Scientist: A phenylalanine on a strand, flanked by an aspartate and a hydrophobic stretch of helix, marks this site on a response regulator transcription factor from Acetobacter orientalis.

The target sequence, possibly one domain of the protein, is MFHKIPKEQNLIVILDDDKDVQFSLDSLLRSVVFTTLVFSSTDEFLTMPLPPQACCMLLDVKLGNVNGLDFLEEMAQRGLTLPVIIITGHGDIPMAVRGIKSGATDFLSKPYKDTVLLNAIADLLEKWRNNQESQEKKNKRLIITRR

The starting 73-residue minibinder is SGEEELERALLERFGGAYRRYRAARREAEARGMSPEEIREYTAQERERFEVLLEAMRQDPRYARVAEEILEAQ

Backbone model:
């Protein structure tokens, strides 16, 4: 599944204020082939430019006093292109649906199985690869048809 | 057109989620799980698929595609 993840696209951003969740996600993802960058708050996240290796974000809906979906919508308005998988507690379906409609790539409820999380990431990375191929074909066509 | 490319991407997302649900279900059956155990074992794969479908149903651009996917089940 993840045997050939390019170093240029192997960083998972984790935005969740629960330290046990942060540790579990970090341990799981590093055991596969990813590196992680962990933030406990939106303020902390906003103070750092994202590395170009970032390939997706795991975003908790409840971030202390901040609603993660409000944050997602704000970042989309600012032009965030990083794909997002929303993670929330205990089957909050209306929040999950809102997140998908706001542009999130996928949704998981806690507690989630490791395989479901890894499959969601794999599906997201497959989409990213297809977008890169489409952009390359468009660029080649523009070069050939210049003037 | 951009709408055709978007429609293809959405079908791919829902198809992938459904295939992963089907695979999880086959694994649970192969392990000899009871119907209740199968429901629990596959609950998150089913939830992921169902959330994607509900989001599509609520968007007029994709509601018909969502219904066609459900009927093909």
């Amino acid at each position: 599944m993840f045997h050939k993840i390019p170093k240029e696209q192997n960083l998972i951003v984790i935005l969740d204020d629960d330290k046990d969740v942060q540790f579990s996600l970090d341990s799981l993802l590093r055991s596969v082939v990813f590196t992680t960058l962990v933030f406990s708050s939106t303020d902390e996240f906003l103070t750092m430019p994202l590395p170009p290796q970032a390939c997706c974000m795991l975003l908790d809906v409840k971030l202390g006093n901040v609603n993660g979906l409000d944050f997602l919508e704000e970042m989309a308005q600012r032009g965030l292109t990083l794909p997002v998988i929303i993670i929330t507690g205990h089957g909050d379906i209306p929040m999950a649906v809102r997140g998908i409609k706001s542009g999130a790539t996928d949704f998981l409820s806690k507690p989630y199985k490791d395989t479901v999380l890894l499959n969601a990431i794999a599906d997201l990375l497959e989409k990213w690869r297809n977008n890169q191929e489409s952009q390359e074909k468009k660029n080649k066509r523009l070069i050939i048809t210049r003037r | 057109s951009g709408e055709e490319e978007l429609e293809r991407a959405l079908l791919e997302r829902f198809g992938g989620a459904y295939r992963r649900y089907r695979a999880a279900r086959r694994e649970a059956e192969a392990r000899g799980m009871s119907p209740e155990e199968i429901r629990e074992y596959t609950a998150q794969e089913r939830e992921r698929f169902e959330v994607l479908l509900e989001a599509m149903r609520q968007d007029p651009r994709y509601a018909r595609v969502a219904e066609e996917i459900l009927e093909a089940q």

How do they meet?

Colleague: Every structure and binding outcome here is a computed prediction, not a measurement. The binder's second helix lays V51 against that phenylalanine, target F107, and against I93, A96 and V97. Binder R48 pairs with the target's D106 and D123. Substitutions are all in the binder, each variant being built on and compared with the incumbent, the best design so far.

Scientist: Is R48K/E54I/Q58W harmful or helpful to the complex?

Colleague: Harmful, by prediction. Besides R48's salt bridges, this alters binder E54 and Q58, which rest on target V97 and K101. Lysine keeps the charge but may bridge aspartates less readily than arginine. No reliable pose emerges to check that.

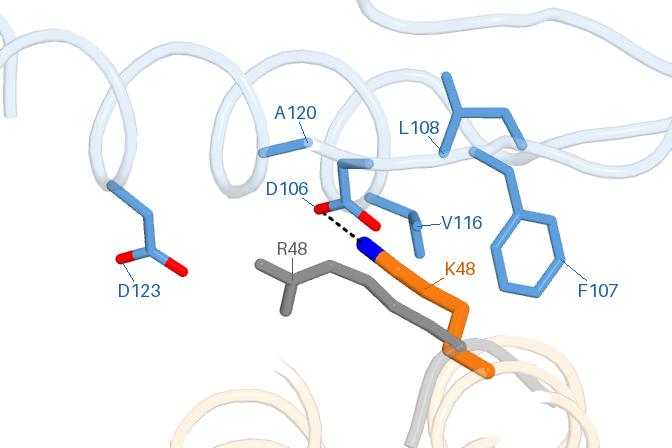
R48K near target D106, F107 and D123, with the old side chain gray, the new one orange and target residues blue. Dashes in these pictures mark polar contacts in a single prediction; the discussion ignores those that don't recur across predictions.

Scientist: Would the binder bind better or worse after E47Q/E54D/A55Y?

Colleague: Worse, the model suggests, with no dependable placement. Binder E47 originally lies on target I93 and F107 and hydrogen-bonds to S109. Removing its charge, shortening E54 or crowding target I100 with a tyrosine at 55 could each contribute.

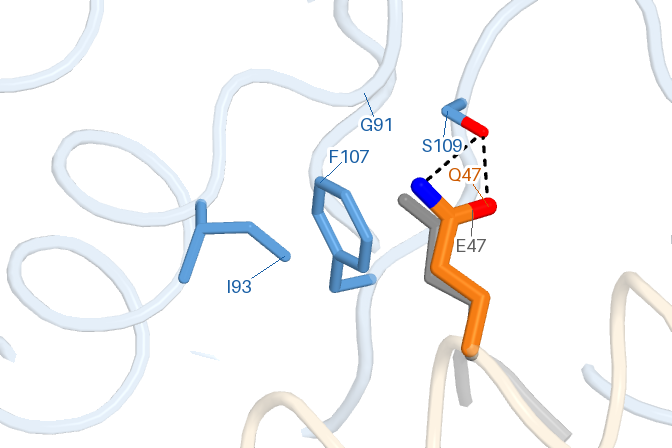
E47Q beside target G91, I93, F107 and S109.

Scientist: Does E47L/R48E make this a better or a worse binder?

Colleague: A worse binder, as predicted. Its position is uncertain, but leucine cannot keep the side-chain hydrogen bond to target S109, and glutamate at 48 would probably repel the target aspartates that arginine attracts.

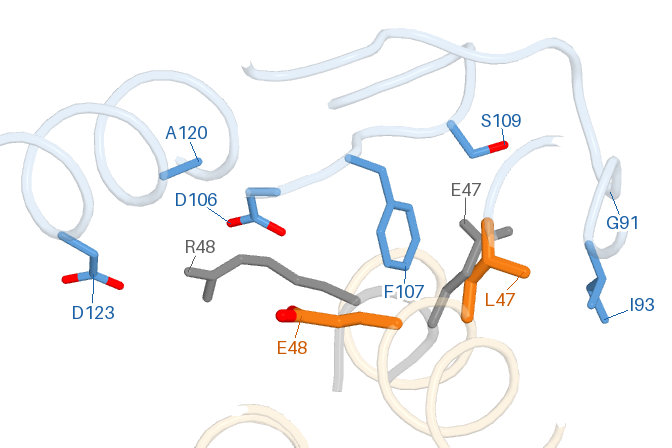
E47L/R48E with target I93, D106, F107, S109 and D123.

Scientist: Predict the consequence of V51S/A55F for target engagement.

Colleague: Probably weaker engagement. The model cannot place this variant convincingly. Serine would cover the hydrophobic patch around target F107 poorly, while phenylalanine may be too bulky where alanine meets target I100.

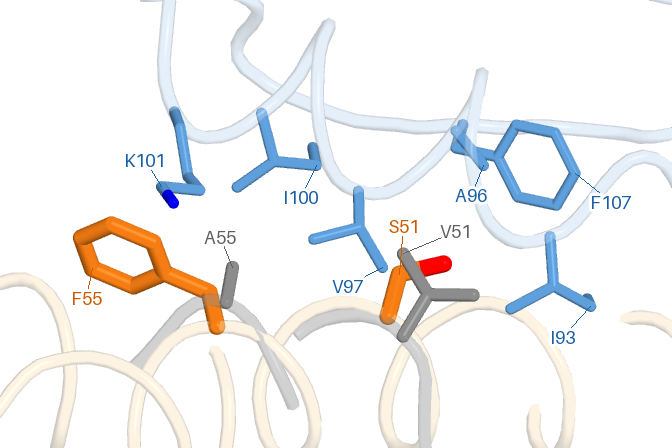
V51S/A55F laid onto the earlier pose, near target I93, V97, I100 and F107.

Scientist: Does R20T/Q44R/V51E harm or help the complex?

Colleague: It is predicted to harm it, leaving the pose unresolved. In the incumbent, binder R20 bonds to target N119 and D123, and binder Q44 to the backbone of target P111 and K113. Those links are at risk, and burying a charge in place of V51 is likely costly.

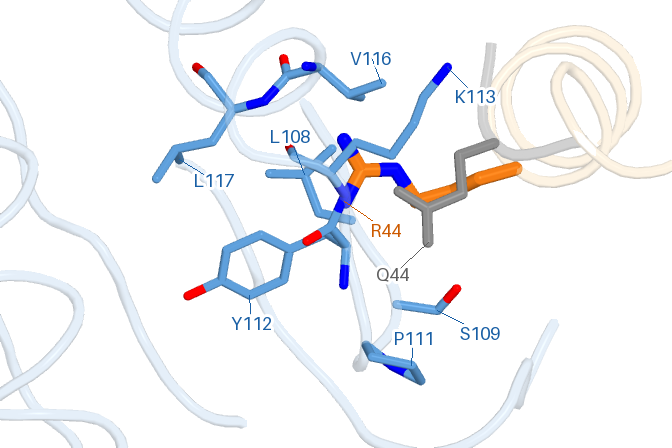
Q44R laid onto the earlier pose, near target P111, Y112, K113 and V116.

Scientist: Would binding be better or worse after E5D/L10N/E47Y?

Colleague: Better, in the prediction, so this becomes the incumbent. Binder Y47 still meets target I93, F107 and S109, but also covers G91, D92 and L108 and hydrogen-bonds to T88 and the D92 backbone. A broad ring with a polar tip seems to suit this pocket. The pose shifts, and binder R20 loses its bonds to the target. Position 5 stays out of steady contact and N10 only grazes target I100, so tyrosine is the likeliest cause, though it is not isolated.

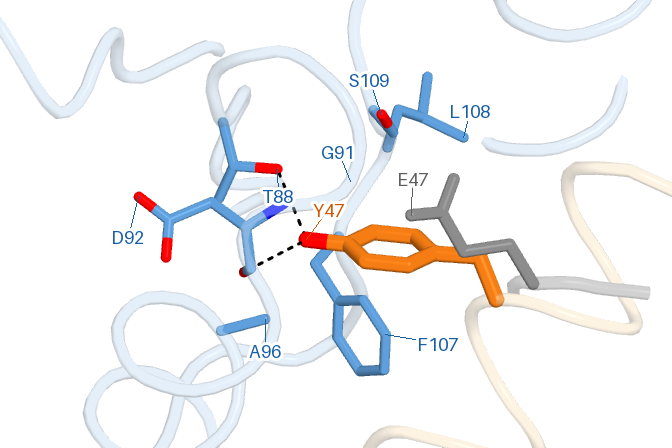
E47Y among target T88, G91, D92, F107 and S109.

Scientist: Can you assess whether Q44R/V51L/L52F gives a better or a worse binder?

Colleague: A far worse one is predicted, without a trustworthy pose. Binder Q44 now bonds to the backbone of target S109, V51 fills the hydrophobic patch, and L52 touches target I100. Enlarging all three may overfill the interface, even though 51 and 52 stay hydrophobic.

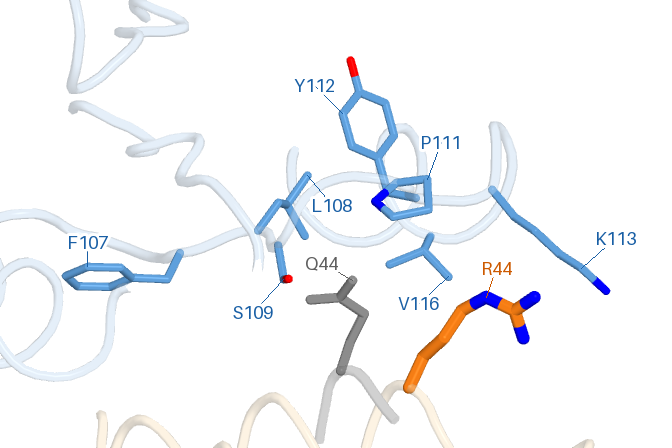
Q44R near target S109, P111, K113 and V116.

Scientist: What does L6I/Y47N/E54F mean for engagement?

Colleague: Much weaker engagement is expected. The new contacts cannot be read reliably, but asparagine is probably too short to replace the tyrosine's reach to target T88 and D92. Phenylalanine at 54 also adds bulk by target I93 and V97, whereas binder L6 has no steady contact to lose.

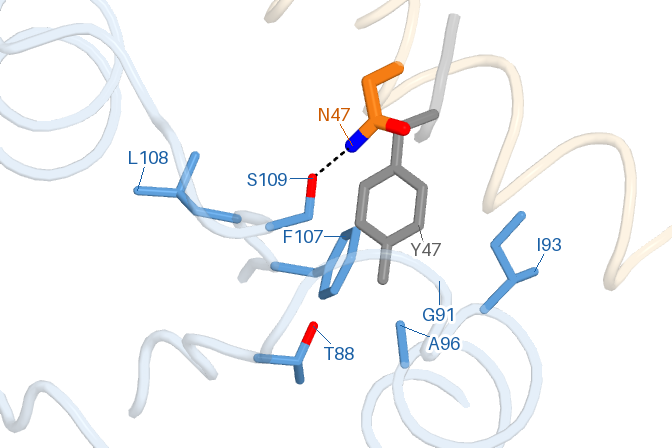
Y47N beside target T88, G91, I93 and F107.

Scientist: Is L6I/A43W/D59S harmful or helpful?

Colleague: Very helpful, by prediction, and all three carry forward. None of the old residues holds the target steadily. Now binder I6, on the first helix, rests on target K101 and G103, and W43, on the second, covers target H90, S109 and P111. Binder N10 also settles against target I100 and bonds to its backbone, while loop residue S59 makes no lasting contact. The wider footprint plausibly explains the gain.

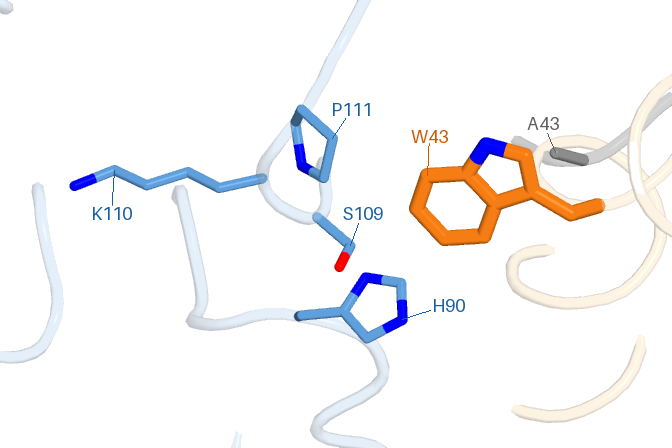
A43W beside target H90, S109, K110 and P111.

Scientist: Would it bind better or worse with I6E/N10F?

Colleague: Far worse, as modelled. Glutamate at 6 gives up the packing on target K101 and G103. Phenylalanine at 10 merely brushes target I100 and has no amide side chain to bond with its backbone. Both losses probably loosen the first helix.

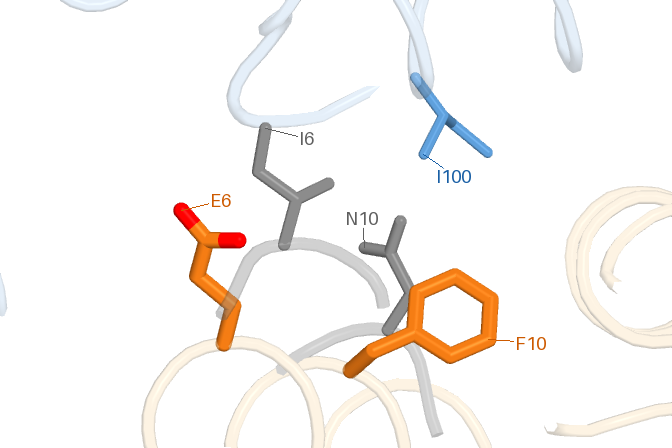
I6E/N10F near target I100, with the old binder laid onto the new pose.

Scientist: Does I6R/R13Q/W43Y turn it into a better or a worse binder?

Colleague: A worse binder, the prediction says. Binder R6 bonds to the backbone of target K101, Q13 keeps R13's bond to the backbone of target T105, and Y43 bonds to target H90, G91 and S109. But the packing from position 6 and the ring's contact with target P111 disappear, as does binder N10's hold on target I100. New hydrogen bonds apparently fail to repay those losses.

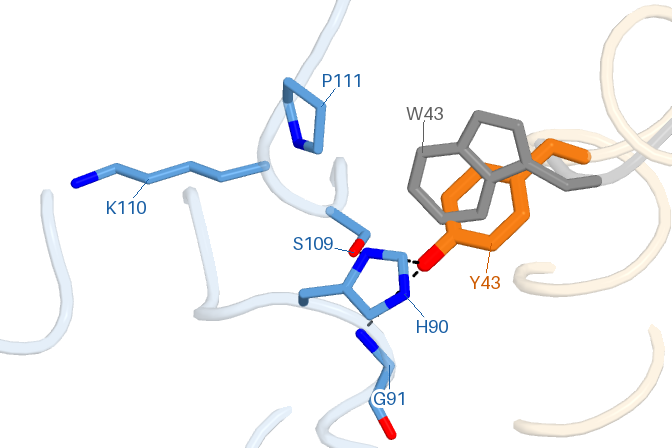
W43Y beside target H90, G91, S109 and P111.

Scientist: Predict how D5E/Q44E affects engagement.

Colleague: Probably stronger engagement, making this the incumbent. Position 5 returns to glutamate, still without steady contact. Binder E44 lies on target V116 just as glutamine does, and W43 gains contact with target G91. The negative charge may suit nearby target lysines, but the contacts do not clearly explain the gain.

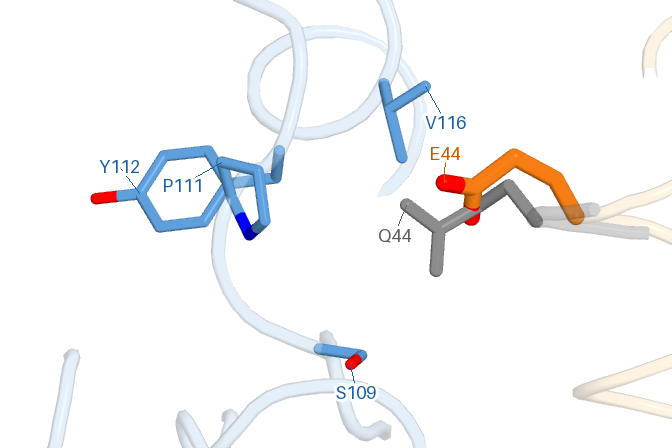
Q44E near target S109, P111, Y112 and V116.

Scientist: Is N10D/E54V harmful or helpful to the complex?

Colleague: Very harmful, as computed. Valine at 54 keeps the contact with target V97, but D10 leaves target I100 and only skims K127. Binder I6 and E44 lose their packing too. Aspartate cannot donate the hydrogen bond that asparagine can, which may start the unravelling.

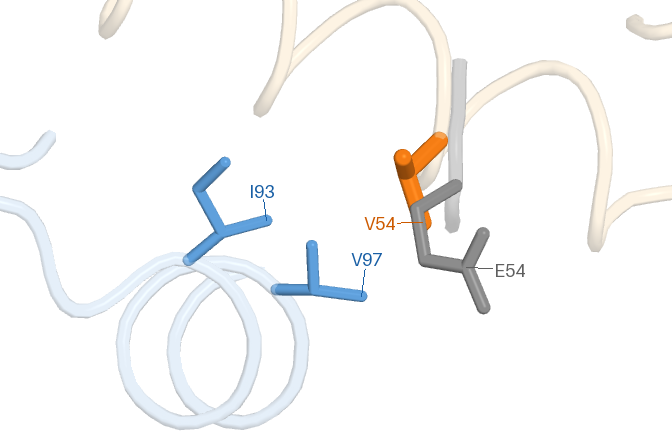
E54V beside target I93 and V97.

Scientist: Better or worse binding after R48M/A55I?

Colleague: Far worse, in the model. Methionine still touches target F107 but loses arginine's bond to its backbone and the salt bridge to D106. Isoleucine at 55 reaches target V97 as well as I100, yet binder I6 loses its packing and N10 its hydrogen bond. Hydrophobic contact seems a poor exchange for these links.

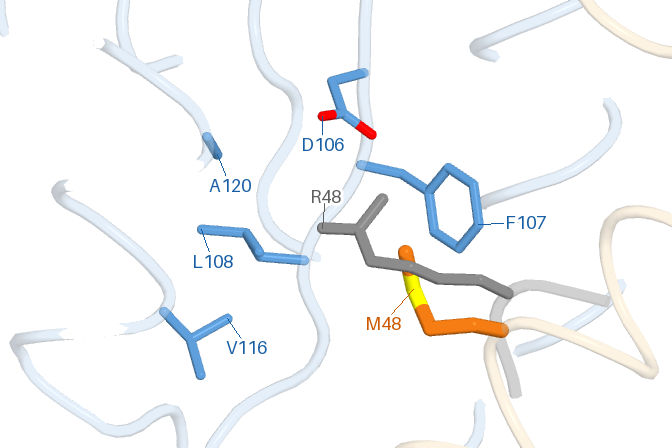
R48M near target D106, F107, L108 and V116.

Scientist: Would R13H/E44K make a better or a worse binder?

Colleague: A much worse one is expected, with no clear bound arrangement. Histidine may not reach the backbone of target T105 as arginine does, even if it eases the charge clash with K127. Lysine at 44 reverses the charge beside target V116, possibly repelling nearby lysines.

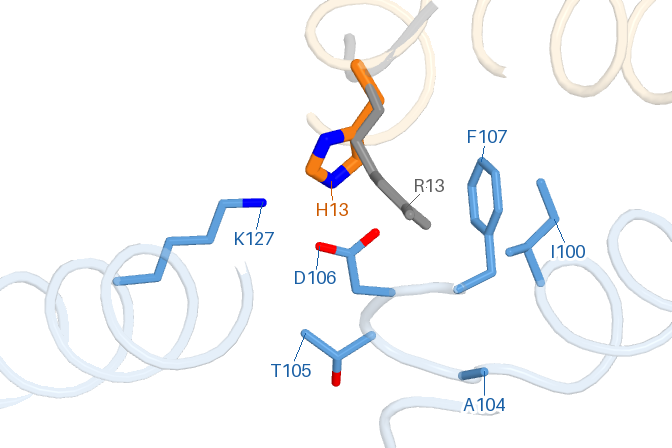
R13H laid onto the earlier pose, near target T105, D106 and K127.

Scientist: What is the consequence of I6T/R13D/A55P for engagement?

Colleague: Probably far weaker engagement, and the predicted placement is unreliable. Threonine offers less hydrophobic surface to target K101 and G103, aspartate cannot donate a bond to the T105 backbone, and proline may distort the binder helix facing target I100.

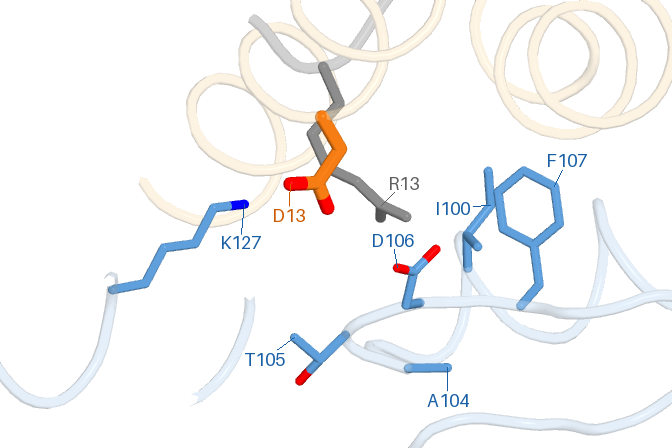
R13D laid onto the earlier pose, near target T105, D106 and K127.

Scientist: Does L52Q/A55I harm or help?

Colleague: It is predicted to do great harm. Binder L52 sits against target I100 and F107, whereas polar glutamine scarcely reaches F107. I55 again adds target V97, and again binder I6's packing and N10's hydrogen bond vanish. Extra bulk at 55 may displace the first helix, though A55I never appears alone.

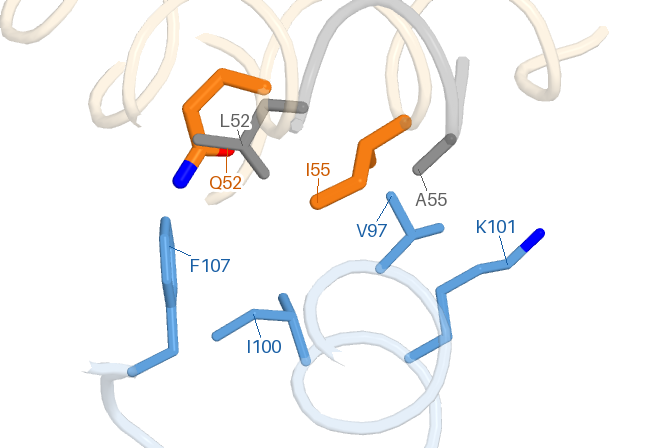
L52Q/A55I with target V97, I100, K101 and F107.

Scientist: Would the binder bind better or worse after R48V/E54F/A55E?

Colleague: Far worse, by prediction, with no credible pose. Valine cannot pair with target D106, phenylalanine adds bulk by V97, and glutamate brings a charge against hydrophobic I100. Any of these could matter.

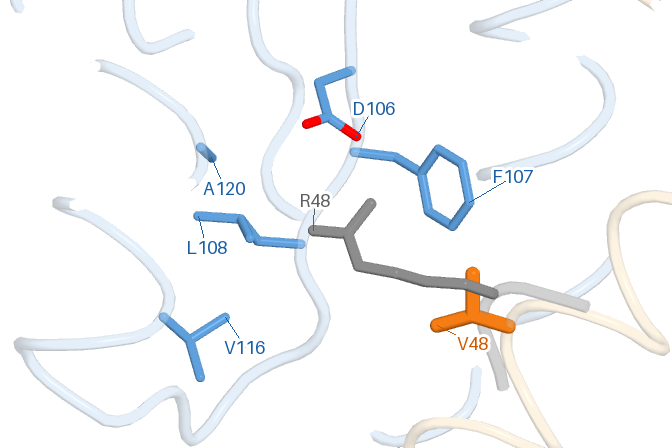
R48V laid onto the earlier pose, near target D106, F107 and A120.

Scientist: Which design is best overall?

Colleague: The incumbent carrying L6I/L10N/A43W/Q44E/E47Y/D59S. It is predicted to bind far better than the start, with a confidently modelled interface.

Its sequence is SGEEEIERANLERFGGAYRRYRAARREAEARGMSPEEIREYTWEERYRFEVLLEAMRQSPRYARVAEEILEAQ

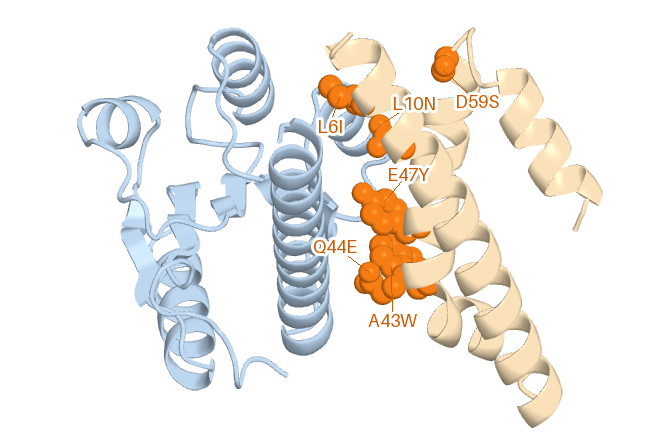
The whole final complex, with the target pale blue, the binder pale orange and side chains that differ from the start as orange spheres.

Scientist: So what does this target want from a binder?

Colleague: The predictions favor a hydrophobic center on the second helix: V51 and L52 over the target's I93, A96, V97, I100 and F107, with a small alanine at 55. Beside it they favor tyrosine at 47, bonding to target T88 and D92, tryptophan at 43 over target H90, and arginine at 48 for target D106 and the F107 backbone. Glutamates at 44 and 54 rest on target V116 and V97. On the first helix, they favor isoleucine at 6 against target K101 and G103, and the hydrogen-bond donors N10 and R13 for the target backbone at I100 and T105.

Because the substitutions come in groups, each preference is an inference. With that caution, the predictions argue against polar residues at 51 or 52, extra bulk at 51 or 55, positive charge at 44, and giving up the binder's N10, Y47 or R48.